The target is the ribonuclease P protein component from Prochlorococcus marinus.

Target sequence: MVLPKHMRLKGHRCFDFIYKEGSRFYSSSMVLRVTDANKKPQVKGKQSKTRHSIKCAISISNKVSKKSVTRNKLRRLFHHHLSLRLSNMACDNEIWAFISLKPSCMKNPDSTLLKECDKLLTKAGITK

Starting nanobody, numbered sequentially along the chain: DVQLVESGGGSVQAGGSLRLSCAASGKISRIWQMGWFRQAPGKEREGVAAGNTRNGITYYADSVKGRFTVSLDNAENTVYLQMNSLKPEDTALYYCAALFLPSDNPLDPSKYKYWGQGTQVTVSS

Modelled complex:
Amino acid sequence: MVLPKHMRLKGHRCFDFIYKEGSRFYSSSMVLRVTDANKKPQVKGKQSKTRHSIKCAISISNKVSKKSVTRNKLRRLFHHHLSLRLSNMACDNEIWAFISLKPSCMKNPDSTLLKECDKLLTKAGITK
Amino acid sequence: DVQLVESGGGSVQAGGSLRLSCAASGKISRIWQMGWFRQAPGKEREGVAAGNTRNGITYYADSVKGRFTVSLDNAENTVYLQMNSLKPEDTALYYCAALFLPSDNPLDPSKYKYWGQGTQVTVSS
Repeated sequence: MVLPKHMRLKGHRCFDFIYKEGSRFYSSSMVLRVTDANKKPQVKGKQSKTRHSIKCAISISNKVSKKSVTRNKLRRLFHHHLSLRLSNMACDNEIWAFISLKPSCMKNPDSTLLKECDKLLTKAGITK
Repeated sequence: DVQLVESGGGSVQAGGSLRLSCAASGKISRIWQMGWFRQAPGKEREGVAAGNTRNGITYYADSVKGRFTVSLDNAENTVYLQMNSLKPEDTALYYCAALFLPSDNPLDPSKYKYWGQGTQVTVSS
């Protein structure tokens, strides 16, 4: 399945900000970037509601696979996993979590990739 | 915004112990990382110890490993630095600092946004 709408990162400015300002956590198959959304300059209008959730995205470039079917399969795999791990997570910060797959991920089975993802989430302090 | 207030500094003889406290107030639920830093006269501020408030992972500078312990009391919104086997080289102004996001370099003072005013630790030989 896909990420719930409230968990989705949107907009090119969000991704530019994460690449510039995010803390980076590395594994052999991926990089996790994490940032606090409250560091981004506030767009006009106010956040009348406290943002107590994590928003996620995954980047899968053509360097990982030139086949869109393969990239979409990986995207669905990670969206489902992140939804299960993070959708009920409440925190006082709005955390943006962005995963970039490396080409080396293609050498690993799905279960190994998801274990790597979980280890990065724990190392970053997002999960226990 | 978060306010940090350090306490527990003082003078001790070499080999002695001190326990520093850092009480946090304000938007404390937003804190992901807390760190202890120190600055001796004429030197740059350096990281001493840090802890991630979500998963409990701790980090220590090599110069203090085995002697200093960082701990967190979530009920009191307080982080502690237990300093044992103190040496004259540990003499410095000690600061507590906080971050609202995970850090990939938890002992780097340039990563931290919120700082206390510091508490003096003096170790005489």

All structures and outcomes here are computed predictions, not experimental measurements.

## Arg54→Tyr and Pro102→Phe

The binder's Arg54, in CDR2, grazes target Cys91, Gly125 and Lys128. Pro102, in CDR3, rests against target Phe25, Val34 and Ala124, its backbone hydrogen-bonded to Ser23.

The predicted verdict is a loss, so the starting design remains the parent. The mutant cannot be placed reliably. Phenylalanine may be too bulky here, but either mutation could be responsible.

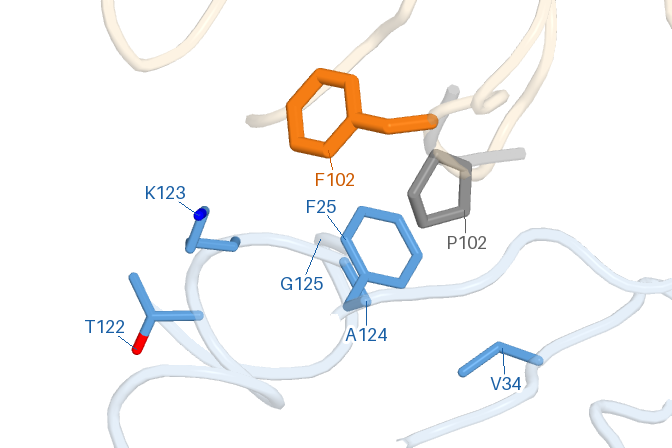
Pro102→Phe near target Phe25, Val34 and Ala124, with the old side chain gray, the new one orange and target residues blue. Dashes in these pictures mark polar contacts in a single prediction; the text counts only contacts that most of the models share.

## Arg30→His and Asn52→Glu

Arg30, in CDR1, lies against target Asp92 and Asn93, with a backbone hydrogen bond to the latter. Asn52, in CDR2, skims target Ala124 and Gly125.

Introducing the pair lowers predicted affinity, and the parent stays. No dependable binding mode emerges; histidine may lack arginine's reach, or glutamate's charge may be unwelcome.

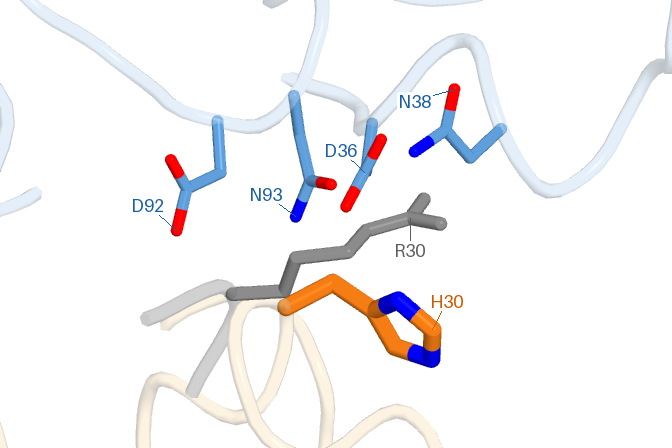
Arg30→His beside target Asp36, Asn38, Asp92 and Asn93.

## Trp32→Thr and Ile57→Leu

Trp32, in CDR1, covers target Ile95, Gly125 and Ile126, while Ile57, in CDR2, just reaches target Thr122.

The prediction is unfavorable, and both are dropped. The geometry is uncertain, but losing a broad hydrophobic ring seems costlier than exchanging two aliphatic isomers.

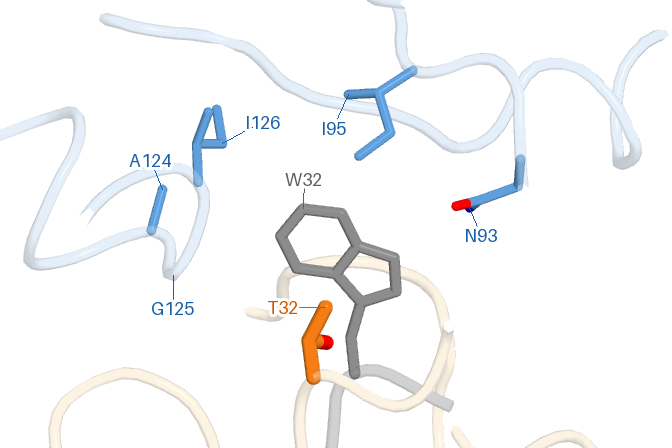
Trp32→Thr beside target Ile95, Gly125 and Ile126.

## Arg30→Ala and Arg54→Gly

These mutations remove two binder arginines, one against target Asp92 and Asn93, the other brushing Cys91, Gly125 and Lys128.

This variant is expected to bind worse and is set aside. Its placement is unresolved; lost positive charge or a looser CDR2 could contribute.

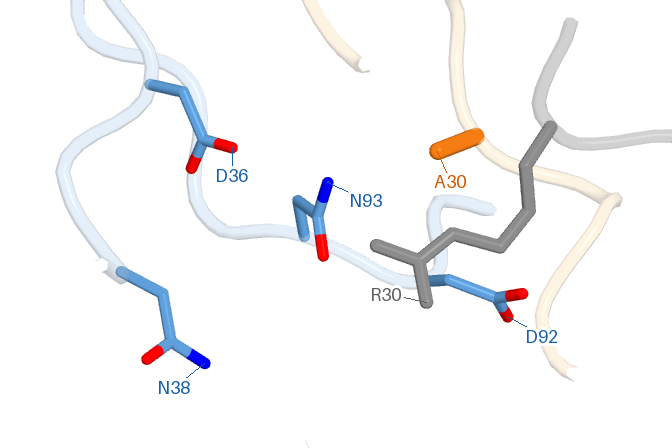
Arg30→Ala near target Asp36, Asp92 and Asn93.

## Asn52→Asp and Ser103→Thr

Both binder residues make only glancing contact: Asn52 with target Ala124 and Gly125, and Ser103, in CDR3, with target Ser23 and Phe25.

The computed result is a loss, leaving the parent unchanged. There is no trustworthy complex to inspect, though both acids tried at position 52 now accompany losses, perhaps because burying a carboxylate is costly.

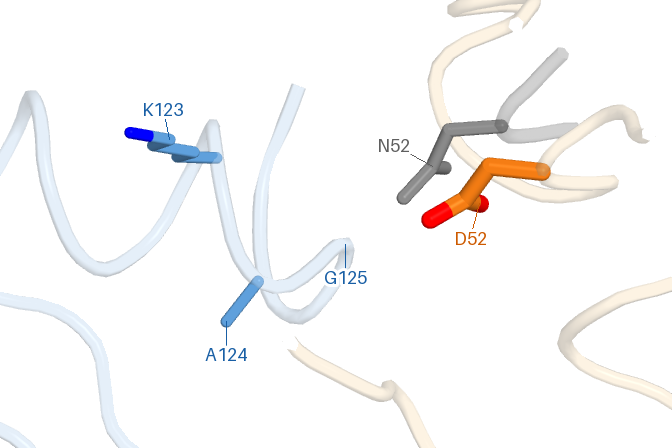
Asn52→Asp beside target Lys123, Ala124 and Gly125.

## Asn55→Tyr and Asp104→Ser

Asn55, in CDR2, hydrogen-bonds to the target backbone at Thr122. Asp104, in CDR3, does so at Arg24 and leans on target Ser23.

Making both changes reduces modelled affinity, so neither is kept. The mutant finds no convincing orientation, plausibly because two backbone anchors are disturbed at once.

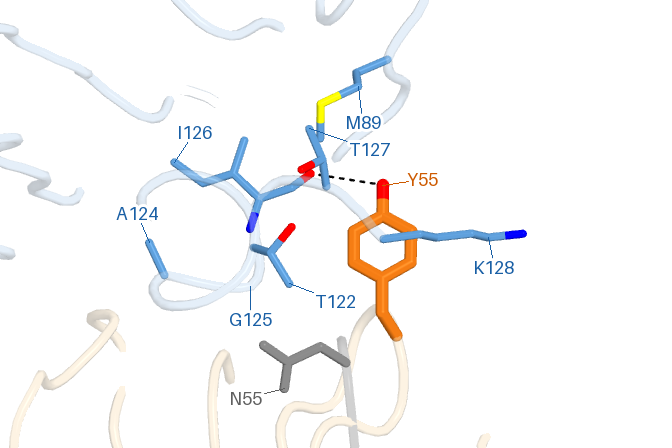
Asn55→Tyr near target Thr122, Gly125, Thr127 and Lys128.

## Ser29→His and Asp104→Gln

Ser29, in CDR1, touches and hydrogen-bonds to target Asp92. Asp104 contacts target Ser23 and the Arg24 backbone.

Here the prediction is favorable, and the mutant becomes the parent. His29 only brushes target Asn93, but Gln104 lies against target Phe25 and hydrogen-bonds to the Tyr26 backbone. The binder's Asn55 adds a bond to the backbone of target Thr127 and contact with Lys128. Glutamine's extra methylene may supply useful reach, although its effect is not isolated.

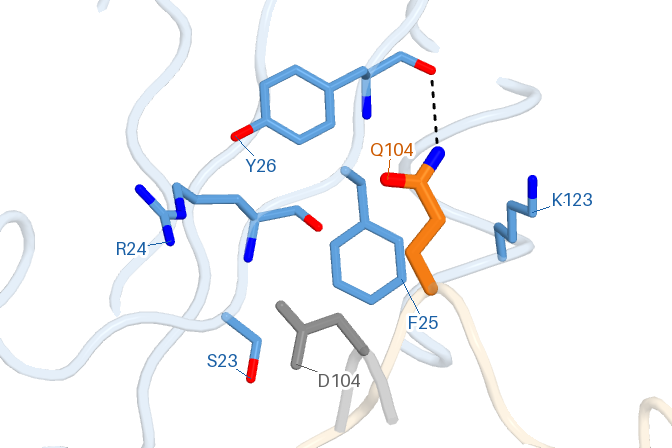
Asp104→Gln alongside target Ser23, Arg24, Phe25 and Tyr26.

## Leu101→Phe and Pro102→Asn

In CDR3, Leu101 meets target Thr35 and Asp36, while Pro102 nestles against target Phe25, Val34 and Ala124.

The variant is predicted to bind far worse and is discarded. It has no reliable bound structure. Both proline replacements accompany losses, suggesting that this nonpolar patch suits a compact, rigid ring.

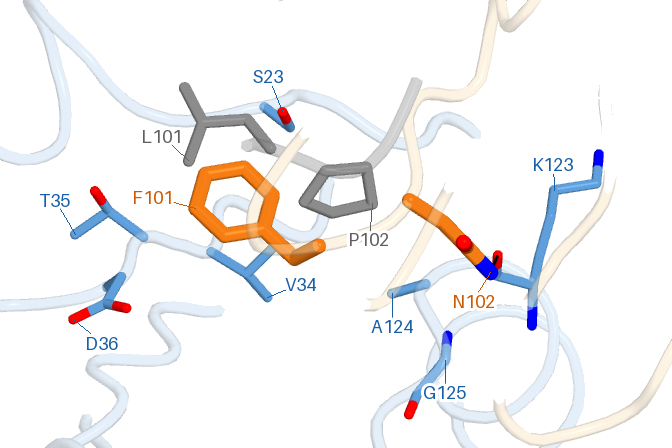
Leu101→Phe and Pro102→Asn near target Val34, Thr35, Asp36 and Ala124.

## Asn52→Leu and Gln104→Glu

Asn52 lightly touches target Lys123, Ala124 and Gly125. Gln104 engages target Phe25 and the Tyr26 backbone.

The predicted verdict is a gain, and both mutations enter the parent. Leu52 settles onto target Gly125, Glu104 rests against target Tyr26, and His29 picks up target Asp92. Leucine may usefully cover the backbone that glycine leaves exposed, while glutamate preserves glutamine's length; either could drive the gain.

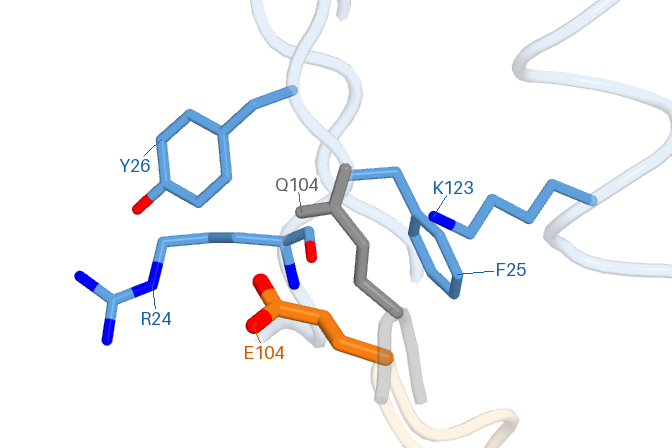
Gln104→Glu near target Arg24, Phe25, Tyr26 and Lys123.

## Arg30→Gln and Leu52→Arg

In this parent, Arg30 forms a salt bridge with target Asp36, and Leu52 covers target Gly125.

Introducing these mutations sharply lowers predicted affinity, so the parent stands. Gln30 loses the bridge and only grazes target Asn38 and Asn93. Arg52 hydrogen-bonds to the backbone of target Lys123 and contacts Ala124, apparently too little compensation for the lost ion pair and leucine packing.

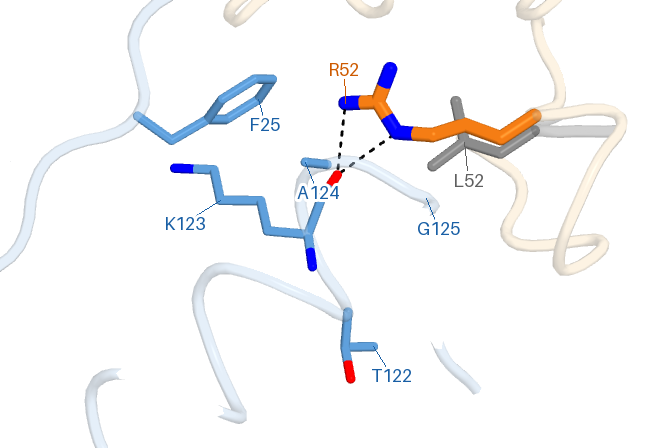
Leu52→Arg beside target Lys123, Ala124 and Gly125.

## Tyr59→Lys and Phe100→Trp

Tyr59, in CDR2, has marginal contact with target Lys123, as does Phe100, in CDR3, with target Asp36.

The modelled effect is unfavorable, and neither is retained. Neither new side chain touches the target consistently, so the contacts do not explain the loss.

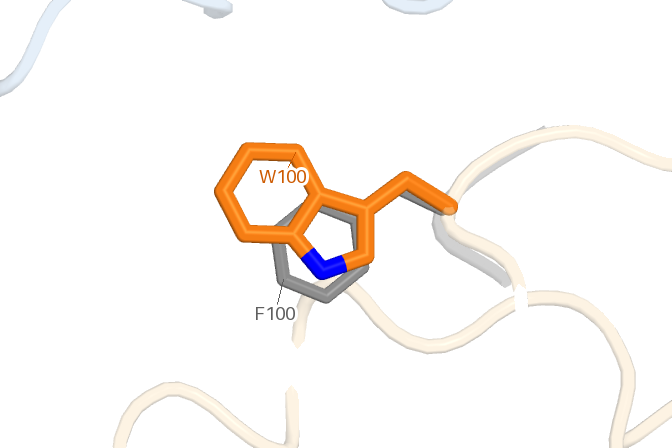
Phe100→Trp, with no target residue close enough to be drawn.

## Asn55→Ser and Glu104→Asn

Asn55 now hydrogen-bonds to the target backbone at Thr122 and Thr127 and lies against target Gly125, Thr127 and Lys128. Glu104 rests on target Tyr26.

This variant is expected to bind far worse, and the parent is kept. The mutant's position on the target is uncertain. Both side chains are shorter, so they may no longer reach their partners.

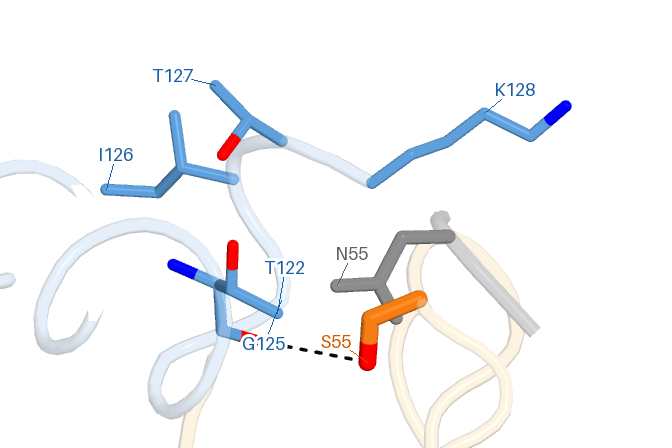
Asn55→Ser near target Thr122, Gly125, Thr127 and Lys128.

## Tyr59→Phe and Leu99→Ala

Tyr59, at the edge of target Lys123, loses its hydroxyl. Leu99, a CDR3 residue without persistent target contact, shrinks to a methyl side chain.

The computed verdict is a large gain, and the mutant becomes the parent. Neither new residue holds the target, but the binder's Trp32 gains contact with target Thr35 and Asp36, and its Arg54 forms a salt bridge to that aspartate as its Leu101 leaves it. The benefit looks indirect, perhaps through resettled loops, and cannot be assigned to either mutation alone.

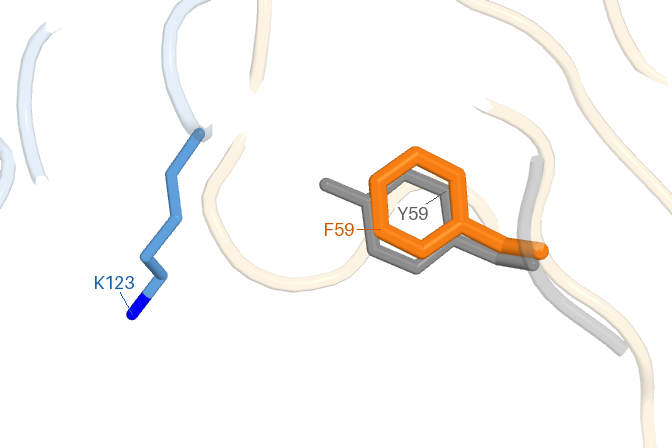
Tyr59→Phe near target Lys123.

## His29→Asn and Leu52→Ser

His29, in CDR1, leans on target Asp92, and Leu52, in CDR2, sits over target Gly125.

Introducing the pair greatly lowers predicted affinity, so both are dropped. Asn29 still meets target Asp92, but Ser52 only skims target Gly125. The binder's Trp32 loses target Thr35 and Asp36, and its Arg54 salt bridge disappears. Leucine's bulk may help support that arrangement, though the change at position 29 could also matter.

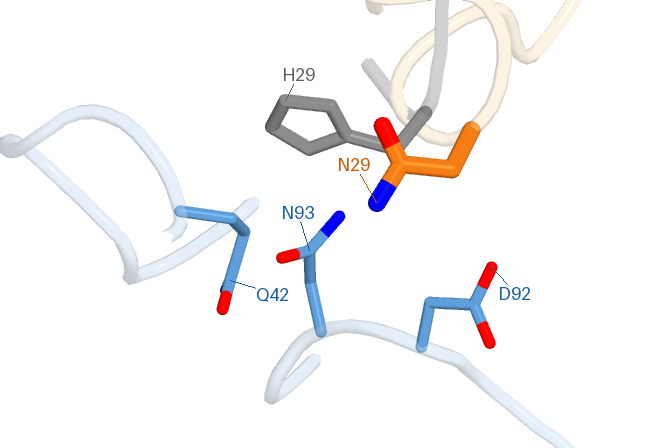
His29→Asn beside target Gln42, Asp92 and Asn93.

## Arg54→Met and Leu101→Tyr

Arg54, in CDR2, pairs with target Asp36, while Leu101, in CDR3, touches target Thr35.

The prediction is strongly unfavorable, and the parent stays. Met54 cannot form the salt bridge and merely brushes target Met89, Cys91, Gly125 and Ile126. Tyr101 keeps target Thr35 and adds Lys39. The lost ion pair is a plausible cause, but both aromatics tried at position 101 accompany large losses, so crowding there may contribute.

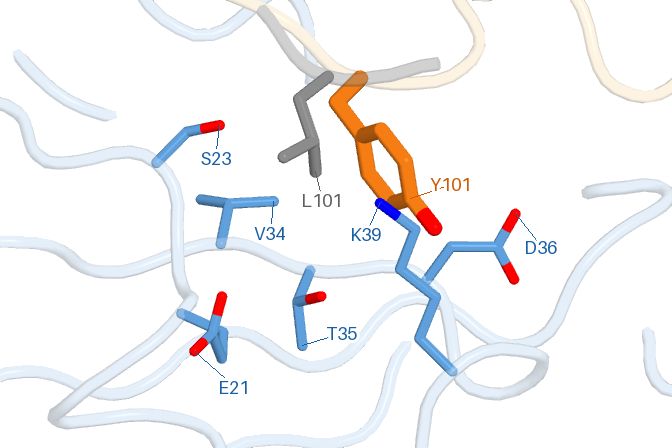
Leu101→Tyr near target Val34, Thr35, Asp36 and Lys39.

## The best design and what the target wants

The best design is the parent established by Tyr59→Phe and Leu99→Ala. It also carries Ser29→His, Asn52→Leu and Asp104→Glu, the last by way of glutamine. It is predicted to bind far better than the start, with a confidently modelled interface.

Final sequence: DVQLVESGGGSVQAGGSLRLSCAASGKIHRIWQMGWFRQAPGKEREGVAAGLTRNGITFYADSVKGRFTVSLDNAENTVYLQMNSLKPEDTALYYCAAAFLPSENPLDPSKYKYWGQGTQVTVSS

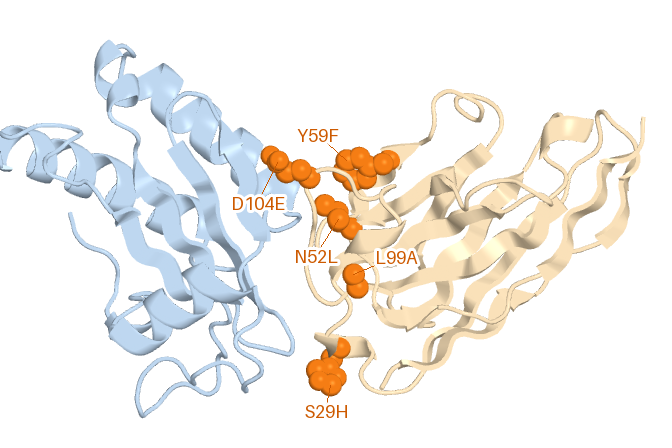
The whole final complex, with the target pale blue, the binder pale orange and the side chains that differ from the start as orange spheres.

Because every mutant carries two changes, the preferences at single positions are inferences. The predictions favor arginines at binder positions 30 and 54, both paired with target Asp36. They also favor a nonpolar center: a broad Trp32 across target Val34, Thr35, Asp36 and Ile95, a compact Pro102 against target Phe25, Val34 and Ala124, and Leu52 over target Gly125.

Around that center, they favor polar side chains that reach the target backbone: Asn55 at target Thr122 and Thr127, and glutamate or glutamine at position 104 at target Tyr26. His29 rests on target Asp92, while Phe59 and Ala99, taken together, appear to help without steady contact of their own.

The predictions argue against removing either arginine, shrinking Trp32, or replacing Asn55 or Pro102. Charged residues or serine at position 52, aromatics at 101, and serine or asparagine at 104 likewise appear only in mutants expected to bind worse.